Changing a minibinder against a Flavobacterium histidine phosphatase family protein

The surface covered by the binder was a patch rich in arginine and histidine, bordered by loops bearing aromatic side chains, on a Flavobacterium protein of the histidine phosphatase family. All structures and binding outcomes described here came from computation, and none from measurement.

Target sequence: MRKLYLLRHAKSSYEDGLPDFERRLAPRGIADIKALSPHLFRILPDDLTMYCSLAKRTQQTLQYYLDYADMKWTNVNYKNSLYTFNGRDLEKVIRSFNDDGNDALVVGHNEALTEFVQKFDSNFTEHLPTSGFLELELDKDSWAEFTKVKVTLKLFPKDIR

Starting binder sequence: MKEIVKKIMKILKIIIEELKEIIEELEEEGGEEAEELEERVIDKLEITMYKYGRYKELYEKLQ

Backbone model:
């Protein structure tokens, strides 16, 4: 059964004068992703295709995980189209993924992530926090053709602290 | 059109600063409820900052 993993970037700083695209992780966000990383390492499969928004904060979030996992950042598909706050845009990107037989991780933004999950899993009514992680099971083995998802695992920073 | 975009940017900047102040207050309060509210405010702040950037790009293209 095809799995989609969603990770929202960690908490970021809001310094004046920085464009949203360039905002960096705050110290609390760094602490959260570091605490989360051992759990993600146990959950995420070996055969995983990783997709990440080009925003600085999403790249930093994923980098902390990759450092923990001793994985190279060059294995990540960075996509500007994942820098979106709209669930419909996110859906289009996900449906465009190659059917390479792997599960996928997407590191992205709210409310796009929350909107996407709530659209395809009618039982999910929660709000995905910063550093929030979801495991989704698709109803199809095709990225283009799925019609429903099911949240099968939820891991939020408050559950670890 | 350029003047309308400039007015929109001013409104968005005011909203951004108000949302930052709310986040600051919630962080000072602390606790589980304040953290949950903070996450909801962060959502709005991030979308608003993104929109501000889009209008700024448009403003710079207009004569």
């Amino acid at each position: 059964m095809r799995k989609l993993y969603l990770l929202r970037h960690a908490k970021s700083s809001y310094e004046d004068g920085l464009p949203d695209f360039e905002r960096r992780l705050a110290p609390r966000g760094i602490a959260d992703i570091k605490a989360l990383s051992p759990h993600l390492f146990r959950i995420l499969p070996d055969d995983l295709t990783m997709y990440c928004s080009l925003a600085k904060r999403t790249q930093q979030t994923l980098q902390y995980y990759l450092d923990y996992a001793d994985m190279k950042w060059t294995n990540v598909n960075y996509k500007n189209s994942l820098y979106t706050f709209n669930g419909r845009d996110l859906e289009k990107v996900i449906r465009s993924f190659n059917d390479d037989g792997n599960d996928a991780l997407v590191v992205g933004h709210n409310e796009a992530l929350t909107e996407f999950v709530q659209k395809f899993d009618s039982n999910f009514t929660e709000h995905l926090p910063t550093s929030g992680f979801l495991e989704l099971e698709l109803d199809k083995d095709s990225w283009a053709e799925f019609t429903k998802v099911k949240v099968t695992l939820k891991l939020f920073p408050k559950d670890i602290r | 059109m350029k003047e309308i975009v400039k007015k929109i940017m001013k409104i968005l900047k005011i909203i951004i600063e108000e949302l930052k102040e709310i986040i600051e207050e919630l962080e000072e309060e602390g606790g589980e409820e304040a953290e949950e509210l903070e996450e909801r405010v962060i959502d709005k702040l991030e979308i608003t900052m993104y929109k501000y950037g889009r209008y700024k790009e448009l403003y710079e293209k207009l004569q």

The 63-residue binder made most of its contacts through helix 2, with helix 1 adding contacts near the target's K11, Y14 and D16. Each step changed the running best, initially the starting binder, and was compared with it.

1. E27Q, in helix 1, was neither favored nor disfavored by the calculation. The binder's E27 had formed a salt bridge with the target's K11, whereas the neutral glutamine only grazed the target's R28. The binder's E39 picked up a bridge to K11, which may have offset the loss. The change was not kept.

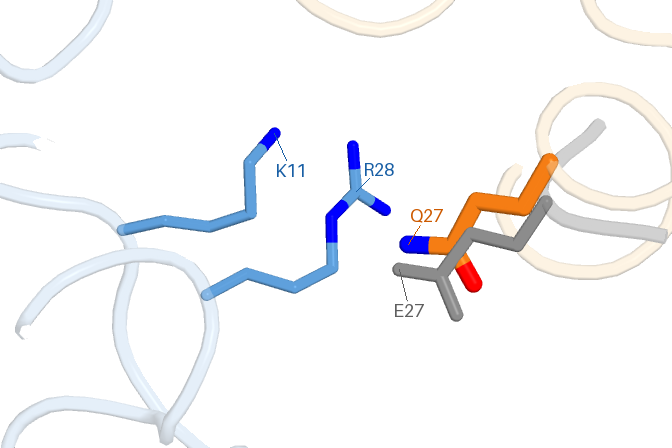
E27Q is shown with target K11 and R28, with the old side chain in gray, the new one in orange and target residues in blue. Here and below, any dashes link polar atoms that lie close in one sampled model; the text goes by what most predictions agree on, which may be fewer bonds.

2. The calculation was indifferent to K20R, also in helix 1. Like lysine, arginine lay against the target's Y14, hydrogen-bonded to its backbone and paired with the target's D16. Either long, positive side chain apparently served, and lysine stayed.

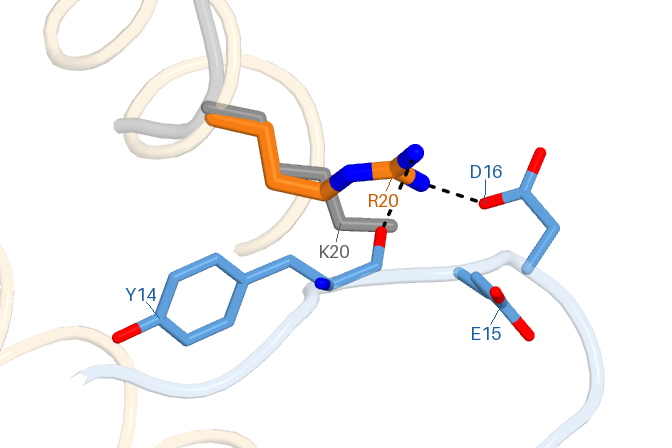
K20R is shown with target Y14, E15 and D16.

3. E36Q and L45I, both in helix 2, together left the prediction about level. Glutamine gave up the salt bridge to the target's K158, while isoleucine preserved leucine's hydrophobic contact with the target's Y14. The bridge seemed dispensable, and neither change was carried forward.

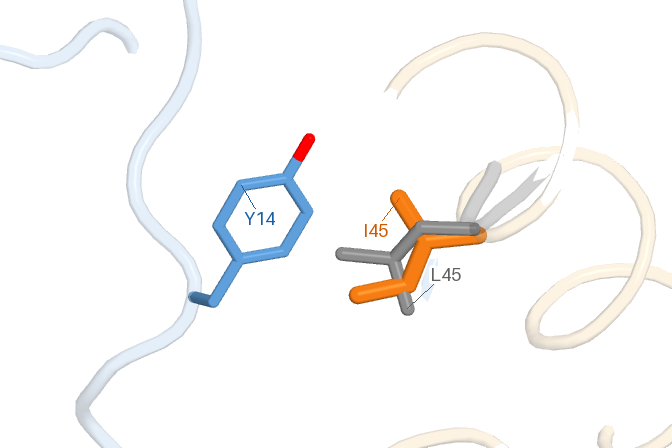
L45I is shown with target Y14.

4. E39K, in helix 2, was strongly disfavored by the calculation. The glutamate had paired with the target's R8, rested against its P129 and T130, and hydrogen-bonded to both the backbone and side chain of T130. With lysine, the binder could not be placed reliably. Losing an acceptor and setting a positive charge beside R8 probably both hurt, and E39 remained.

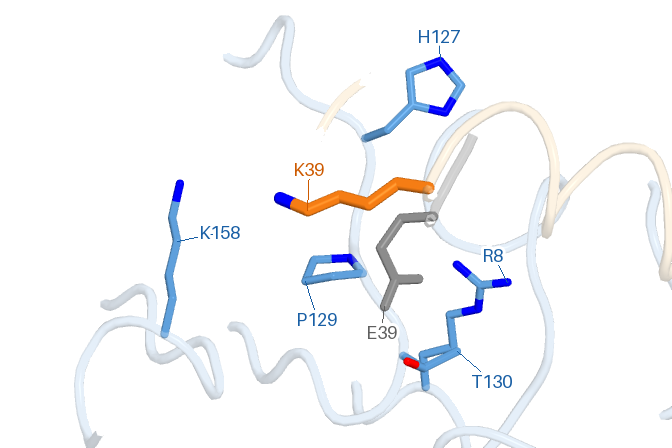
E39K is shown with target R8, H127, P129, T130 and K158.

5. R40N with D43S, in helix 2, was also strongly disfavored. The binder's R40 had leaned on the target's H127, and its D43 had bridged to the target's R8 and hydrogen-bonded to N110 and H127, despite the like charge of target E111 nearby. The variant gave no dependable model of the complex and was dropped. Losing the aspartate's network seemed the likelier cause, but neither change was tested alone.

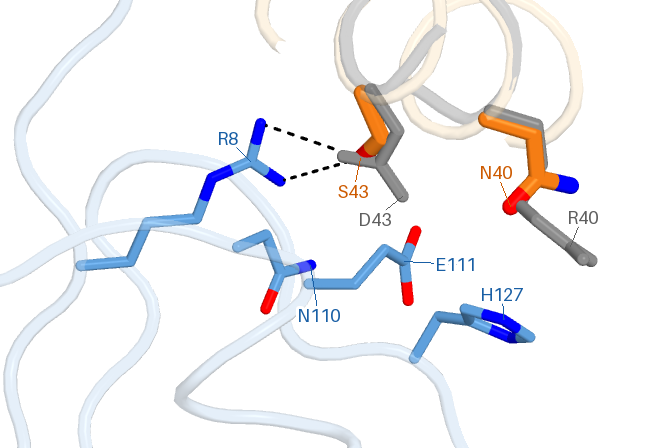
D43S and R40N are shown with target R8, N110, E111 and H127.

6. For E46H, in helix 2, the calculation came down heavily against the change. The glutamate had formed salt bridges with the target's R8 and R23 and a hydrogen bond with its H9. Histidine, bulkier and without negative charge, presumably could not satisfy these arginines, and the binder's position became uncertain. E46 was retained.

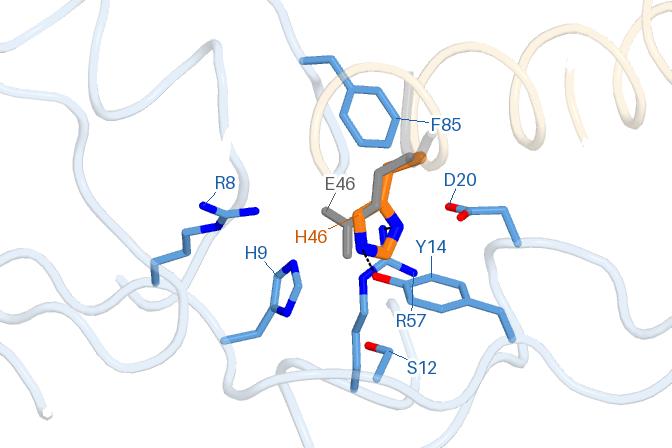
E46H is shown with target R8, H9, Y14, R57 and F85.

7. E24K in helix 1 and R54Q in helix 2 were together favored by the calculation. Neither position held a lasting contact with the target before or after, so the contacts did not explain the gain, and it could not be assigned to either change. Both entered the running best.

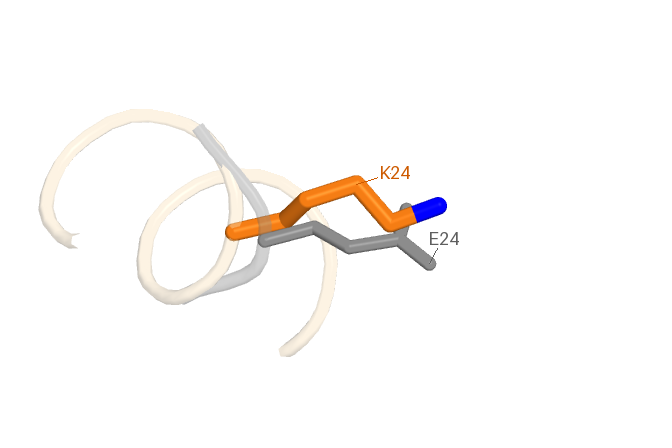
E24K is shown with no target residue near enough to be drawn.

8. E46M was strongly disfavored, leaving the running best unchanged. Methionine resembles glutamate in reach and flexibility but cannot form its salt bridges to the target's R8 and R23, and again no trustworthy placement emerged. Taken with the histidine result, this suggested that the pocket needed a negative charge rather than simple filling.

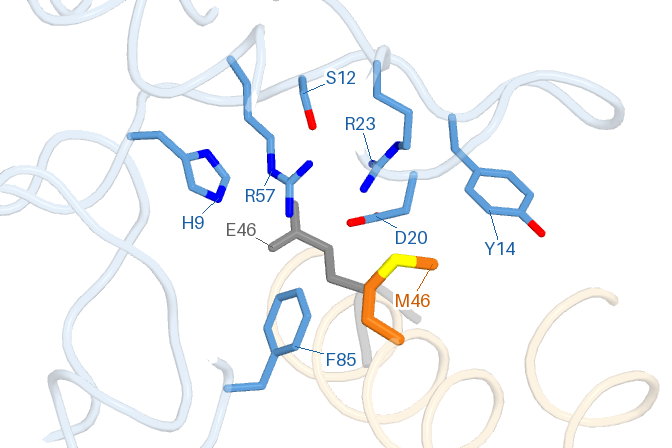
E46M is shown with target H9, Y14, R23, R57 and F85.

9. The calculation favored G53D, in helix 2. Glycine had made no consistent contact, whereas aspartate sat against the target's P19 and hydrogen-bonded to the backbone of its D20. A short carboxylate is well suited to accepting a bond from an exposed backbone amide, which plausibly anchored this end of the helix. D53 joined the running best.

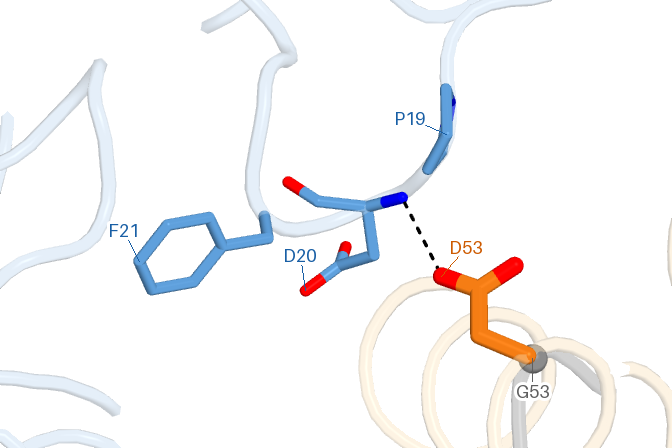
G53D is shown with target P19, D20 and F21.

10. E39L and D53E, both in helix 2, were strongly disfavored as a pair and discarded. Leucine still touched the target's P129 but lost the bonds to its R8 and T130. The longer glutamate stayed against the target's P19 but lost the D20 backbone bond. The binder's D43 also loosened against target N110 and E111, and a bridge that binder E32 had been making to target K158 disappeared. Either change could have contributed.

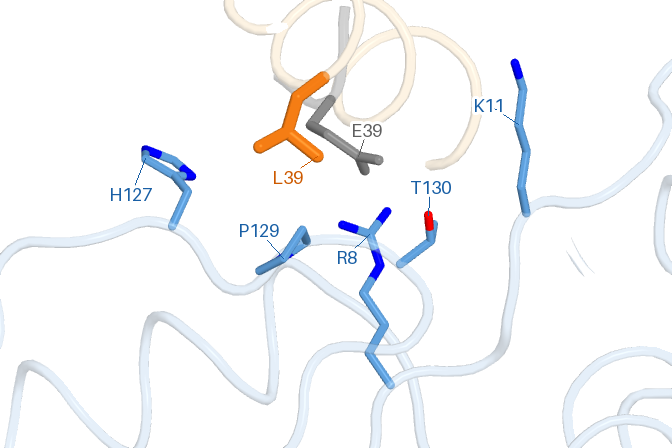
E39L is shown with target R8, K11, H127, P129 and T130.

11. E32Q with E36D, in helix 2, drew no preference from the calculation. Both glutamates had paired with the target's K158, which the neutral glutamine and shorter aspartate merely brushed. These bridges evidently added little, as is common for charge pairs at an interface's rim. The running best stood.

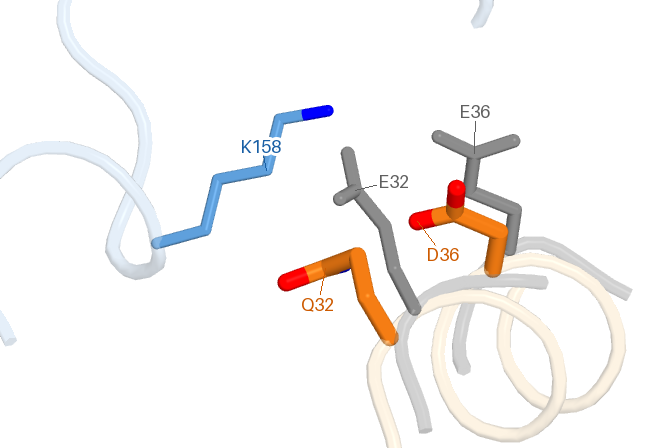
E32Q and E36D are shown with target K158.

12. K2A in helix 1 and R40Y in helix 2 made no appreciable difference to the prediction and were not adopted. Binder position 2 had no regular target contact in either form. Tyrosine lay against the target's H127 as arginine had, suggesting that a large, flat group sufficed there without a positive charge.

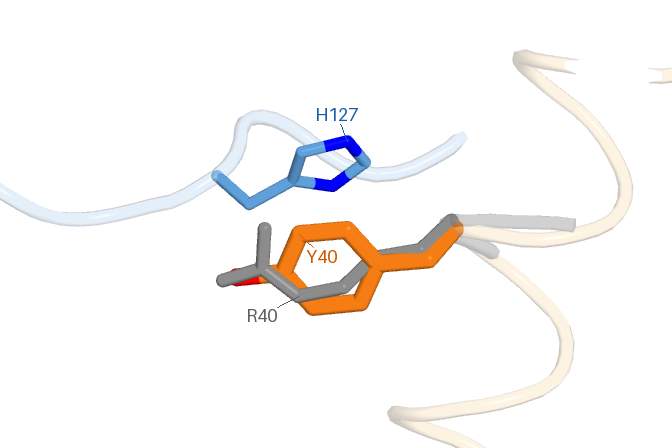
R40Y is shown with target H127.

13. I42K and M49I, in helix 2, were strongly disfavored by the calculation and set aside. The binder's I42 had only skimmed the target's R8 and K11, while its M49 had fitted against the target's D20 and R23. The variant could not be positioned with confidence. Lysine may have been repelled by its positive neighbors, or branched isoleucine may have lacked methionine's reach; the step could not distinguish these.

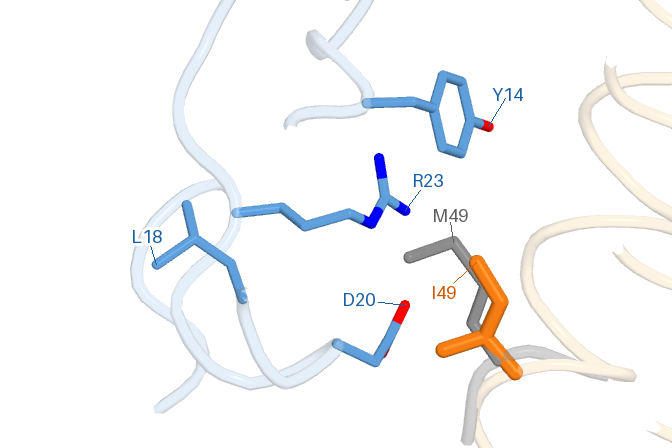
M49I is shown with target Y14, L18, D20 and R23.

14. The calculation strongly disfavored E27Y in helix 1 combined with D53R in helix 2. Position 27 merely traded a by now faint contact with target K11 for one with target R28. Arginine abandoned the target's P19 and D20 and scarcely reached its Y83. Elsewhere, binder K20, E32 and D43 lost bonds to target Y14, K158 and N110, respectively, while binder E39 and I47 gained contacts with target K11 and E111. Losing the aspartate's anchor was a plausible but unisolated cause, and both changes were dropped.

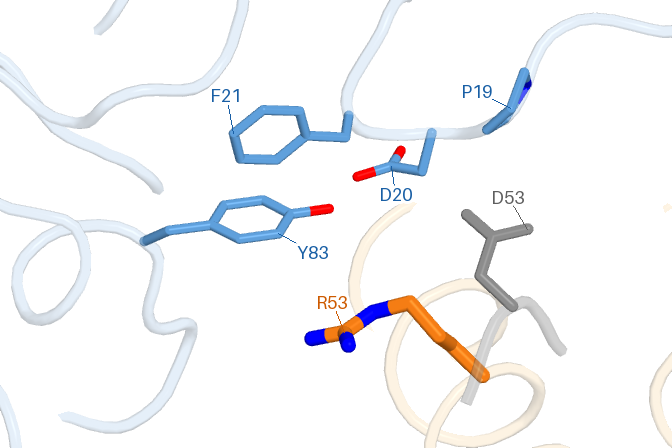
D53R is shown with target P19, D20, F21 and Y83.

15. E36L with D53E, in helix 2, was disfavored, though less severely. Leucine lost the bridge to target K158, and glutamate again touched target P19 without bonding to the D20 backbone. New links from binder K24 to target E15 and binder E46 to target Y14 did not compensate. Since earlier changes at position 36 had been tolerated, suspicion fell on the lengthened acid at 53, although leucine was not cleared. Neither change was kept.

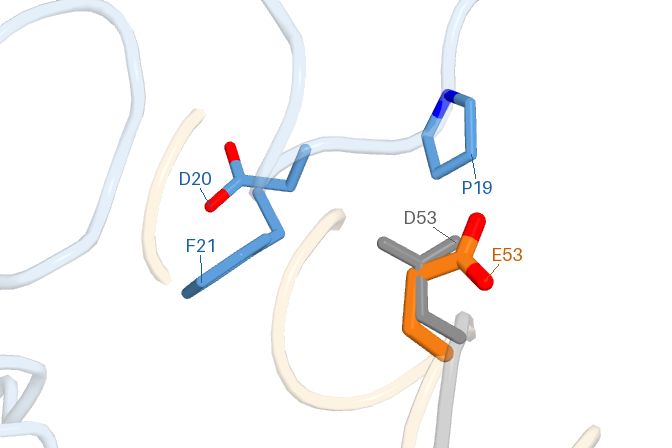
D53E is shown with target P19, D20 and F21.

16. E32D, in helix 2, was neither favored nor disfavored. The shorter acid no longer held the target's K158, so this bridge appeared expendable even when removed alone. E32 stayed.

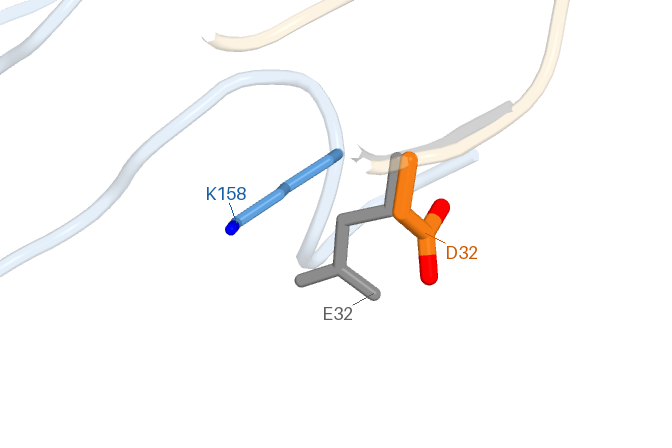
E32D is shown with target K158.

17. With E32Q alone, the calculation again showed no preference, and the running best stood. Glutamine kept the length but not the charge, reducing the bridge with target K158 to a glancing contact. Neither property seemed important at this position.

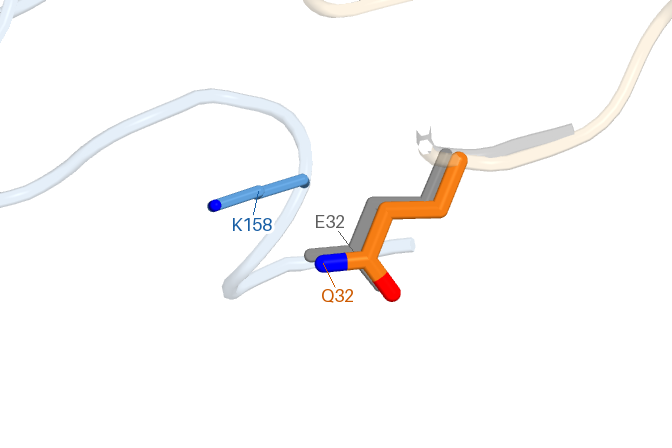
E32Q is shown with target K158.

The best design overall was the one reached in step 9, carrying E24K, R54Q and G53D. The calculation strongly favored it over the starting binder and modelled its interface with confidence.

Final binder sequence: MKEIVKKIMKILKIIIEELKEIIKELEEEGGEEAEELEERVIDKLEITMYKYDQYKELYEKLQ

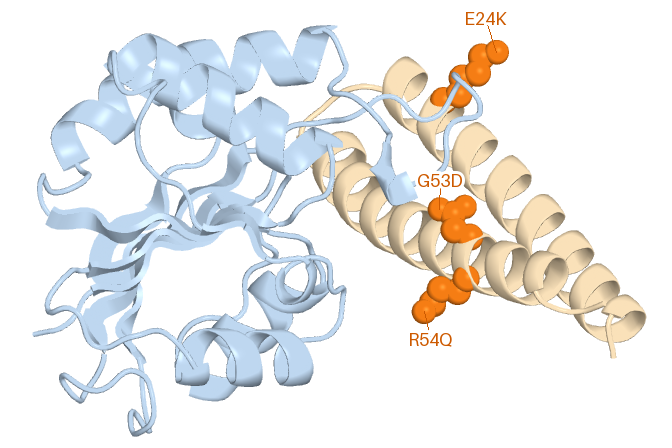
The final complex is shown with the target in pale blue, the binder in pale orange and side chains that differ from the start as orange spheres.

Against this target, the predictions favored a row of acids along helix 2: E39 facing target R8 and T130, D43 facing R8, N110 and H127, and E46 facing R8, H9, R23 and R57. A short aspartate at 53, reaching the target's D20 backbone, extended this row. The evidence was most direct for binder positions 39, 46 and 53, since 43 was never changed alone.

Around these acids, the favored design placed K20 and L45 against target Y14, I47 against F85, Y50 against Y83 and F85, and M49 against D20 and R23, although I47 and Y50 went untested. Arginine was tolerated at binder position 20, isoleucine at 45 and tyrosine at 40, while the bridges from 27, 32 and 36 appeared optional. The predictions argued against neutralizing or reversing the central acids and, from paired changes only, against a longer side chain at 53 or lysine at 42 combined with isoleucine at 49.